Designing a minibinder against a Bacillales transcriptional regulator

The surface this binder covers is made mostly of loops, bordered by strands and helices, and mixes aromatic rings and prolines with polar and charged groups. It belongs to a predicted transcriptional regulator from Bacillales with HTH and PUA-like domains, of which this sequence may be only a part.

Target: MQNEIFISIKPVYCKKIKERKKLNEFRNYKPKNQIKRFWIYESSPTSALKYIADVSLPIEYPNKVEELADGDDRFNNGENGKYAFYIERLFQLEIPIELKELKSDFSFTPPQGFAYTSTYPNLVDFVENKIRLNRVF

Starting binder, 68 residues: MKKTMEELFKEAVEFFANFFEMNELEPTLESFLETAEIQLKNFGEVYDADEDEVKEIKEKVTEWYAKQ

Modelled complex:
């Protein structure tokens, strides 16, 4: 079942997610399938696959999120995406996989938007079998 | 509301420009053609474009890059 996606997130927002200062990831679209996990590529300058997050079913605007953290109020005003995915759990790859290796070893290209993990089965297999995940929260 | 082909084309040009920047690829016809199979599938899902629309988008973006 295709229910896991790669997404790209800027370092400032990844930091806020890790510190629970950002609780929801906001998007203007949702994948056709119900998504339970984000595989998070942290964009430039970090440029590495760094996190895996378990996420909720999205809340669709004009339904509201609790206004607890970064972006929540703007979402509730219709100013920050149409879908809010609550980040329930966050894992960090013990060894991040940098863009050079992602490209050369796995033919991975960080997505504009998203890509199902099934697009990159060798990368998924490598992470699941060779990389320890450390629970952040 | 469903986007027109003109709107989809504008979105596609921007989509690929952002994709190339993130992936440190030159914004060229070669880069587009090498990445189009996967990225146009992604584009179609993001913008709810069907296979015929995606095919037309590929042709239009190809022509656009060929004129660069």
């Amino acid at each position: 079942m295709q229910n896991e996606i790669f997404i790209s997130i800027k370092p400032v927002y990844c930091k806020k997610i890790k510190e629970r200062k950002k609780l929801n990831e906001f998007r203007n679209y949702k994948p056709k399938n119900q998504i339970k996990r984000f595989w998070i590529y942290e964009s430039s300058p970090t440029s590495a696959l760094k996190y895996i997050a378990d996420v909720s079913l999205p809340i669709e605007y004009p339904n509201k999120v609790e206004e607890l953290a970064d972006g929540d109020d703007r979402f509730n005003n219709g100013e920050n995406g149409k879908y809010a995915f609550y980040i329930e759990r966050l894992f960090q790859l013990e060894i991040p996989i940098e863009l050079k290796e992602l490209k050369s070893d796995f033919s991975f290209t960080p997505p504009q938007g998203f890509a199902y993990t099934s697009t990159y089965p060798n990368l998924v297999d490598f992470v699941e079998n060779k990389i320890r995940l450390n629970r952040v929260f | 509301m469903k986007k027109t082909m003109e709107e989809l084309f504008k979105e596609a040009v921007e989509f690929f420009a952002n994709f190339f920047e993130m992936n440190e690829l030159e914004p060229t016809l070669e880069s587009f053609l090498e990445t189009a199979e996967i990225q146009l599938k992604n584009f179609g899902e993001v913008y709810d474009a069907d296979e015929d629309e995606v095919k037309e988008i590929k042709e239009k973006v190809t022509e656009w890059y060929a004129k660069q």

All structures and effects on binding here are computed by a model, not measured in a laboratory. Each round mutates the binder of the best design so far and is compared with that design.

What does arginine in place of Glu24, in a binder loop, do? Prediction: the design ranks worse, and the start is kept. Neither version docks reliably, so contacts cannot explain the effect of this charge reversal.

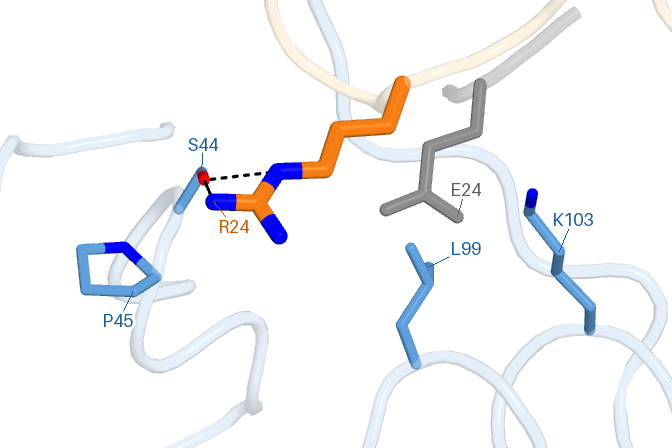
Arginine in place of Glu24 near target Ser44, Leu99 and Lys103, with the old side chain gray, the new one orange and target residues blue. Only one of the repeated predictions is pictured each time, with dashes for its possible hydrogen bonds; the text goes by what most predictions agree on, which may be fewer bonds.

How about aspartate in place of Leu25, in that loop, with asparagine in place of Ser31, in helix 2? Prediction: the pair is computed to be favorable and is carried forward. The binder now takes a defined position, with Asp25 forming a salt bridge to target Lys103, while Asn31 makes no lasting contact. The charge pair may anchor the loop, but neither mutation is tested alone.

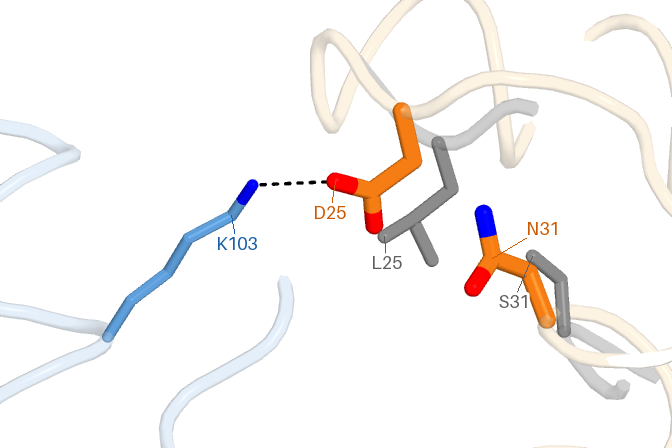
Aspartate in place of Leu25 and asparagine in place of Ser31, with target Lys103.

What happens with arginine in place of Glu45, in helix 2? Prediction: the modelled interface deteriorates sharply. Glu45 hydrogen-bonds to the target's Lys32 backbone and Tyr116, and rests against both residues and Phe114. With arginine, reliable docking is lost, plausibly because a hydrogen-bond donor replaces an acceptor and brings positive charge near a lysine.

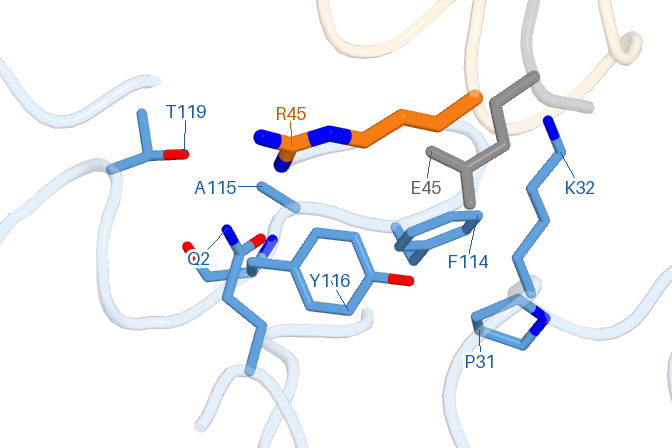
Arginine in place of Glu45, near target Lys32, Phe114 and Tyr116.

And tyrosine in place of Glu45? Prediction: the effect is strongly negative, and the binder's placement becomes uncertain. A ring might seem suited to target Phe114 and Tyr116, but it probably cannot reproduce the compact carboxylate's hydrogen bonds.

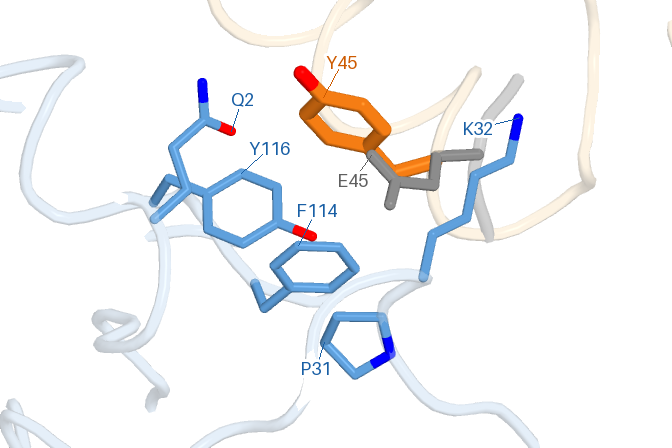
Tyrosine in place of Glu45, beside target Lys32, Phe114 and Tyr116.

What about methionine in place of Val46, also in helix 2? Prediction: the design ranks better and becomes the best design so far. Valine touches target Tyr29 and Phe114; the longer, flexible methionine also reaches Gly113, perhaps filling this nonpolar patch more fully.

The whole binder shifts as well. Its Phe19 leaves target Thr109 for Gln112, gaining a backbone hydrogen bond, and its Glu21 forms a salt bridge with target Lys10. Binder Met22 loses target Pro110, and binder Asn23 loses a backbone hydrogen bond to target Lys103.

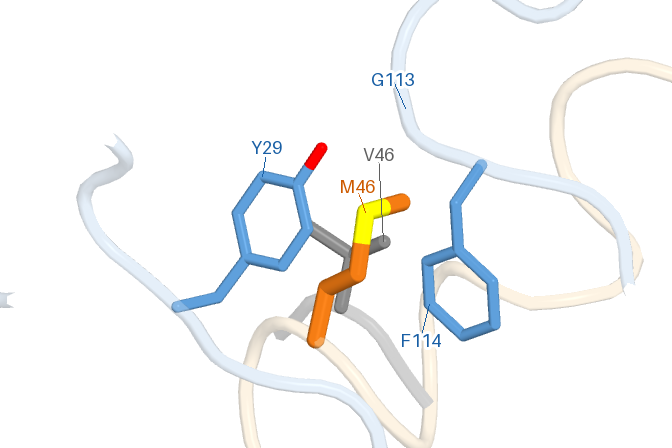
Methionine in place of Val46, with target Tyr29, Gly113 and Phe114.

How does glycine in place of Asn18, in helix 1, fare with isoleucine in place of Glu24? Prediction: the design ranks far worse and no longer docks convincingly. Asn18 only grazes target Gln112, while Glu24 touches and hydrogen-bonds to target Ser44. Glycine can loosen a helix and isoleucine's side chain cannot hydrogen-bond, so either could be responsible.

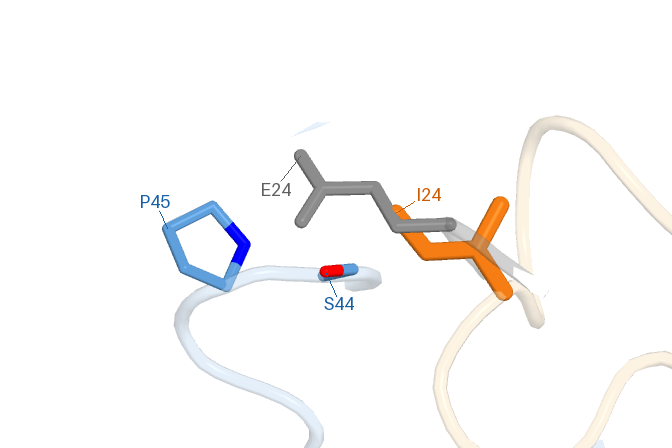
Isoleucine in place of Glu24, near target Ser44 and Pro45.

What follows from aspartate in place of Asn23, in helix 1? Prediction: the mutation is computed to be highly unfavorable, leaving no dependable binding position. Asn23 merely brushes target Tyr41, Ser44 and Pro110, which hardly explains this. As the shapes are alike, the added charge or the lost amide donor may matter.

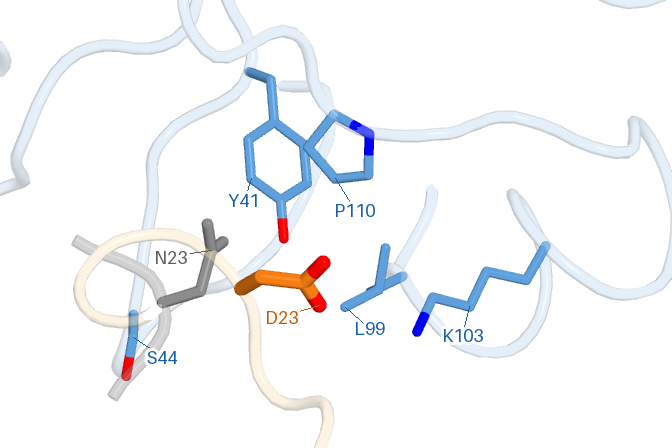
Aspartate in place of Asn23, among target Tyr41, Ser44 and Pro110.

What of tyrosine in place of Glu21, in helix 1, with aspartate in place of Glu45? Prediction: the modelled interface deteriorates badly, and docking becomes uncertain. Tyrosine cannot keep the salt bridge to target Lys10, and aspartate, though still acidic, may fall short of target Lys32 and Tyr116. The two effects cannot be separated.

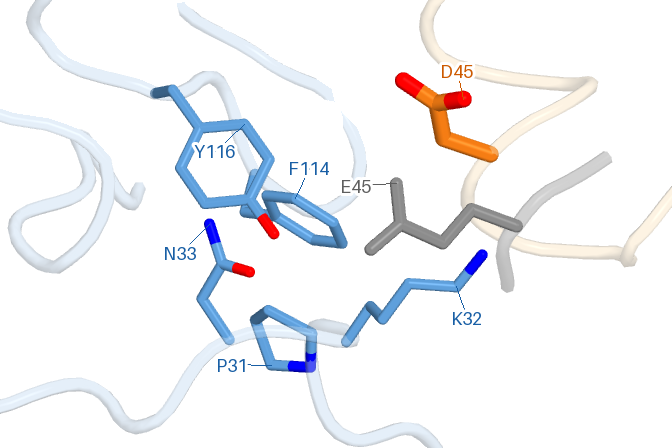
Aspartate in place of Glu45, near target Lys32, Phe114 and Tyr116.

Suppose we combine tyrosine in place of Phe15, in helix 1, with isoleucine in place of Glu45? Prediction: the effect is heavily negative, with no settled placement. Phe15 lies against target Gln112, and tyrosine adds only a hydroxyl. Removing Glu45's hydrogen-bonding group seems the likelier cause, though that is not isolated here.

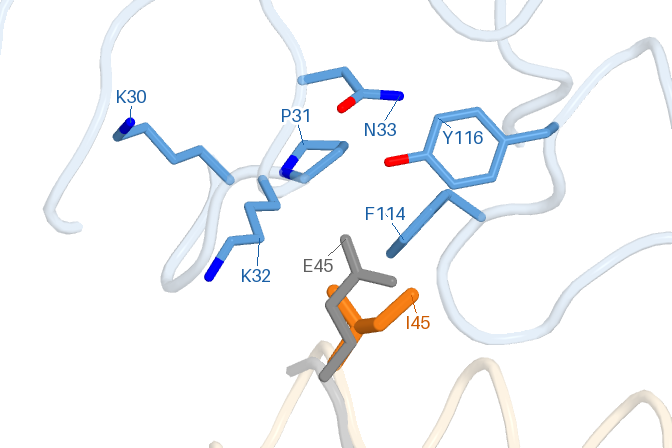
Isoleucine in place of Glu45, beside target Lys32, Phe114 and Tyr116.

What about glutamine in place of Met22 and histidine in place of Asn23, neighbors in helix 1? Prediction: this pair ranks much worse and finds no reliable position. Met22 nestles against target Ser8, Lys10 and Ser43, with a backbone-to-backbone hydrogen bond to Ser44. Glutamine may be too polar there, or histidine too bulky for Asn23's spot.

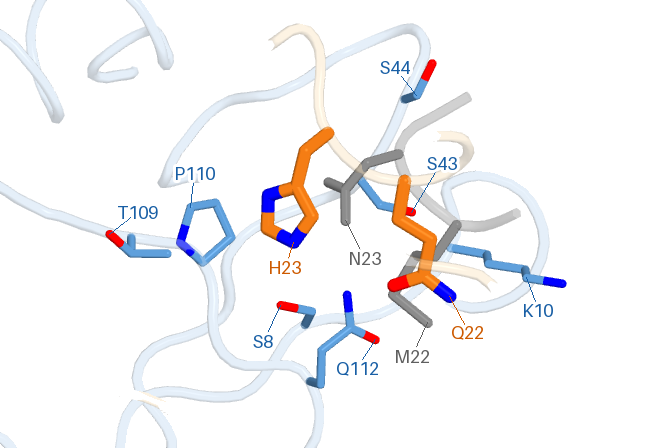
Glutamine in place of Met22 and histidine in place of Asn23, near target Ser8, Lys10, Ser44 and Pro110.

How does glutamate in place of Asn42, in helix 2, fare? Prediction: it is computed to be very unfavorable, and the docking is no longer trustworthy. Asn42 touches target Phe114 and hydrogen-bonds to its backbone. Glutamate is longer, charged and lacks the amide donor, so it probably cannot keep that geometry.

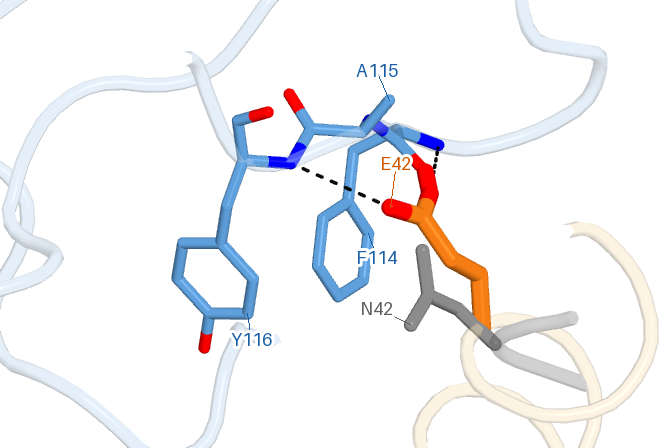
Glutamate in place of Asn42, with target Phe114, Ala115 and Tyr116.

What does tryptophan in place of Met46 do? Prediction: the modelled interface deteriorates severely, leaving the binder's position in doubt. Methionine fits against target Tyr29, Gly113 and Phe114. That patch seems to welcome more reach than valine offers, but not a large, rigid double ring.

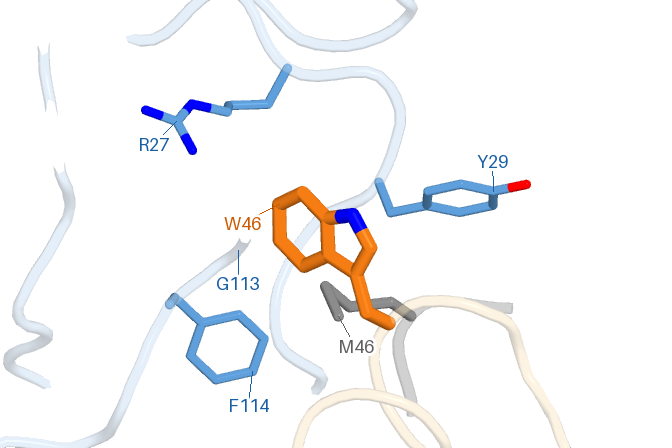
Tryptophan in place of Met46, near target Tyr29, Gly113 and Phe114.

And threonine in place of Phe15? Prediction: the design ranks worse. Threonine still touches target Gln112, but binder Phe19 loses its backbone hydrogen bond to that residue while gaining contact with target Thr109. Binder Glu21 loses its salt bridge to target Lys10, and binder Ile38 parts from Thr109. The larger ring may help seat helix 1.

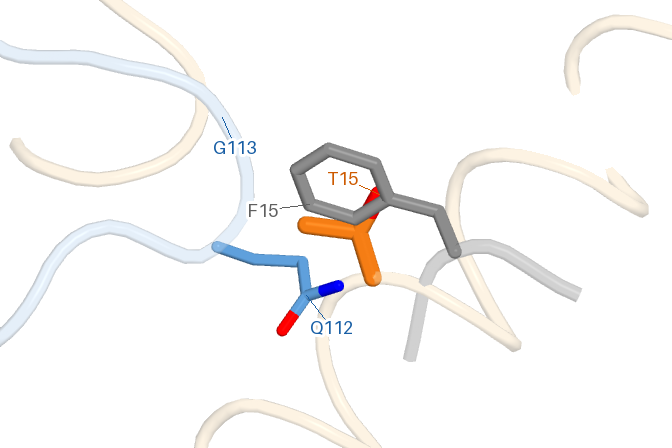
Threonine in place of Phe15, with target Gln112 and Gly113.

What comes of arginine in place of Lys41, in helix 2? Prediction: the effect is strongly positive, and the mutation is kept. Lysine skims target Thr119; arginine, with the same charge on a broader tip, skims Tyr120 too. Binder Glu45 also regains packing against target Tyr116. Such small changes do not account for so large a gain.

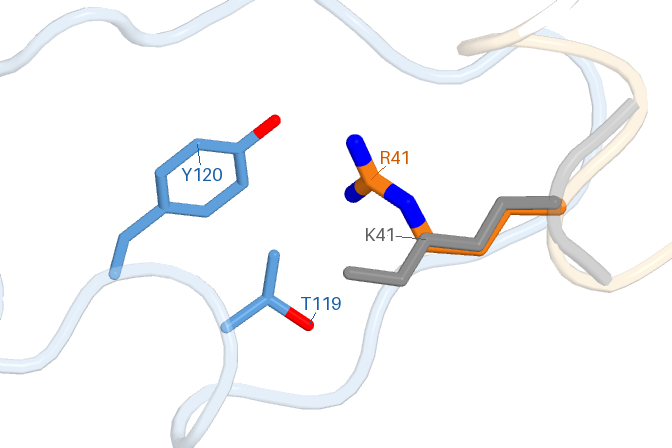
Arginine in place of Lys41, near target Thr119 and Tyr120.

What about isoleucine in place of Met22? Prediction: the modelled interface improves greatly, giving a new best design so far. Methionine lies against target Ser8, Ile9, Lys10 and Ser43, with its backbone bonded to Ser44. Isoleucine keeps Ser8 and trades the rest for Tyr41, Pro110 and Gln112, where a compact, branched hydrocarbon may suit the rings.

Nearby, binder Asn18 settles on target Gln112, binder Phe19 moves from Gln112 to Thr109, giving up its hydrogen bond, and binder Asn23 recovers its backbone bond to target Lys103. Binder Glu24 loses its hydrogen bond to target Ser44.

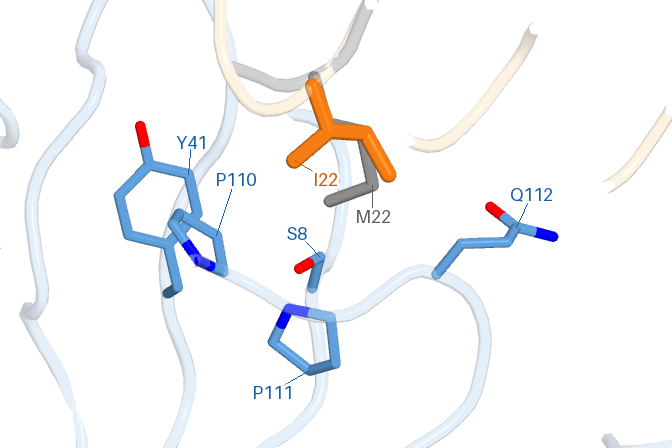
Isoleucine in place of Met22, with the old binder laid onto the new pose, among target Ser8, Tyr41, Pro110 and Gln112.

How do glycine in place of Glu24 and leucine in place of Tyr65, in helix 3, fare together? Prediction: they rank far worse. Glu24 by now hydrogen-bonds to target Ser47 and leans on Leu99. Glycine keeps neither contact, and binder Ile22 loses target Ser8 and Tyr41. Position 65 has no steady contact either way, but could affect the binder's fold, so the cause remains shared or uncertain.

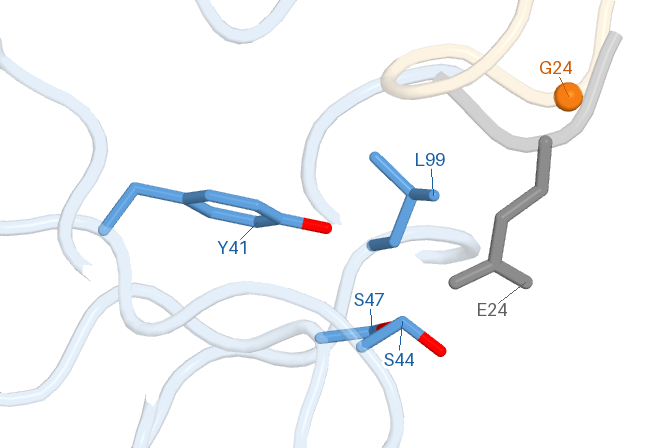
Glycine in place of Glu24, near target Tyr41, Ser47 and Leu99.

What happens with glycine in place of Phe19, in helix 1, plus tyrosine in place of Glu45? Prediction: the pair is computed to be strongly unfavorable, without a credible docked position. Glycine removes the ring resting on target Thr109. Tyrosine, already damaging alone, removes the carboxylate that engages target Lys32 and Tyr116, so glycine's share is unknown.

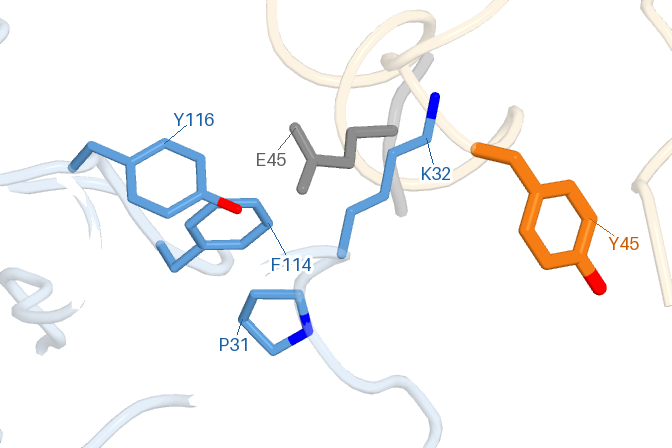
Tyrosine in place of Glu45, with the variant laid onto the earlier design's pose, near target Lys32, Phe114 and Tyr116.

The best design overall carries Ile22, Asp25, Asn31, Arg41 and Met46. It ranks far better than the start, and its interface is predicted with confidence.

Final binder: MKKTMEELFKEAVEFFANFFEINEDEPTLENFLETAEIQLRNFGEMYDADEDEVKEIKEKVTEWYAKQ

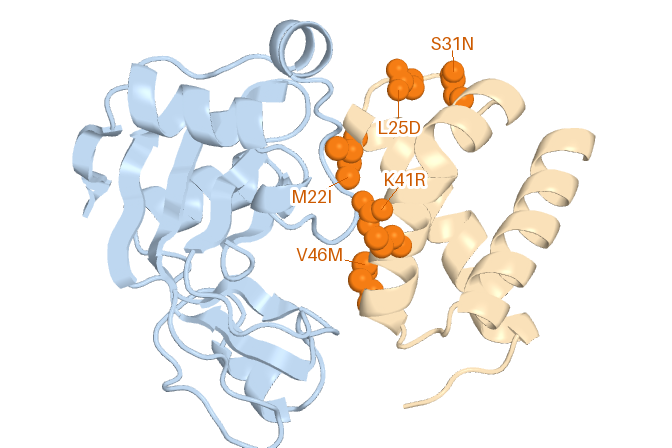
The final complex, with the target pale blue, the binder pale orange and side chains that differ from the start as orange spheres.

So what does this target want? Along binder helix 2, the predictions favor Glu45 for hydrogen bonds to target Lys32 and Tyr116, Asn42 for the target's Phe114 backbone, and flexible, nonpolar Met46 against target Tyr29 and Phe114. They also favor Arg41, for unclear reasons, while binder Gln39 adds an untested hydrogen bond to target Thr109.

Along helix 1, they favor branched Ile22 against target Tyr41 and Pro110, Phe15 on target Gln112, and neutral Asn23, which ends up hydrogen-bonded to the target's Pro110 backbone. In the binder loop they lean toward acids, Glu24 by target Ser47 and Asp25 by target Lys103, though much of that evidence comes from paired mutations. They argue against replacing Glu45, putting acids at binder positions 23 or 42, shrinking Phe15 to threonine, or crowding position 46 with tryptophan.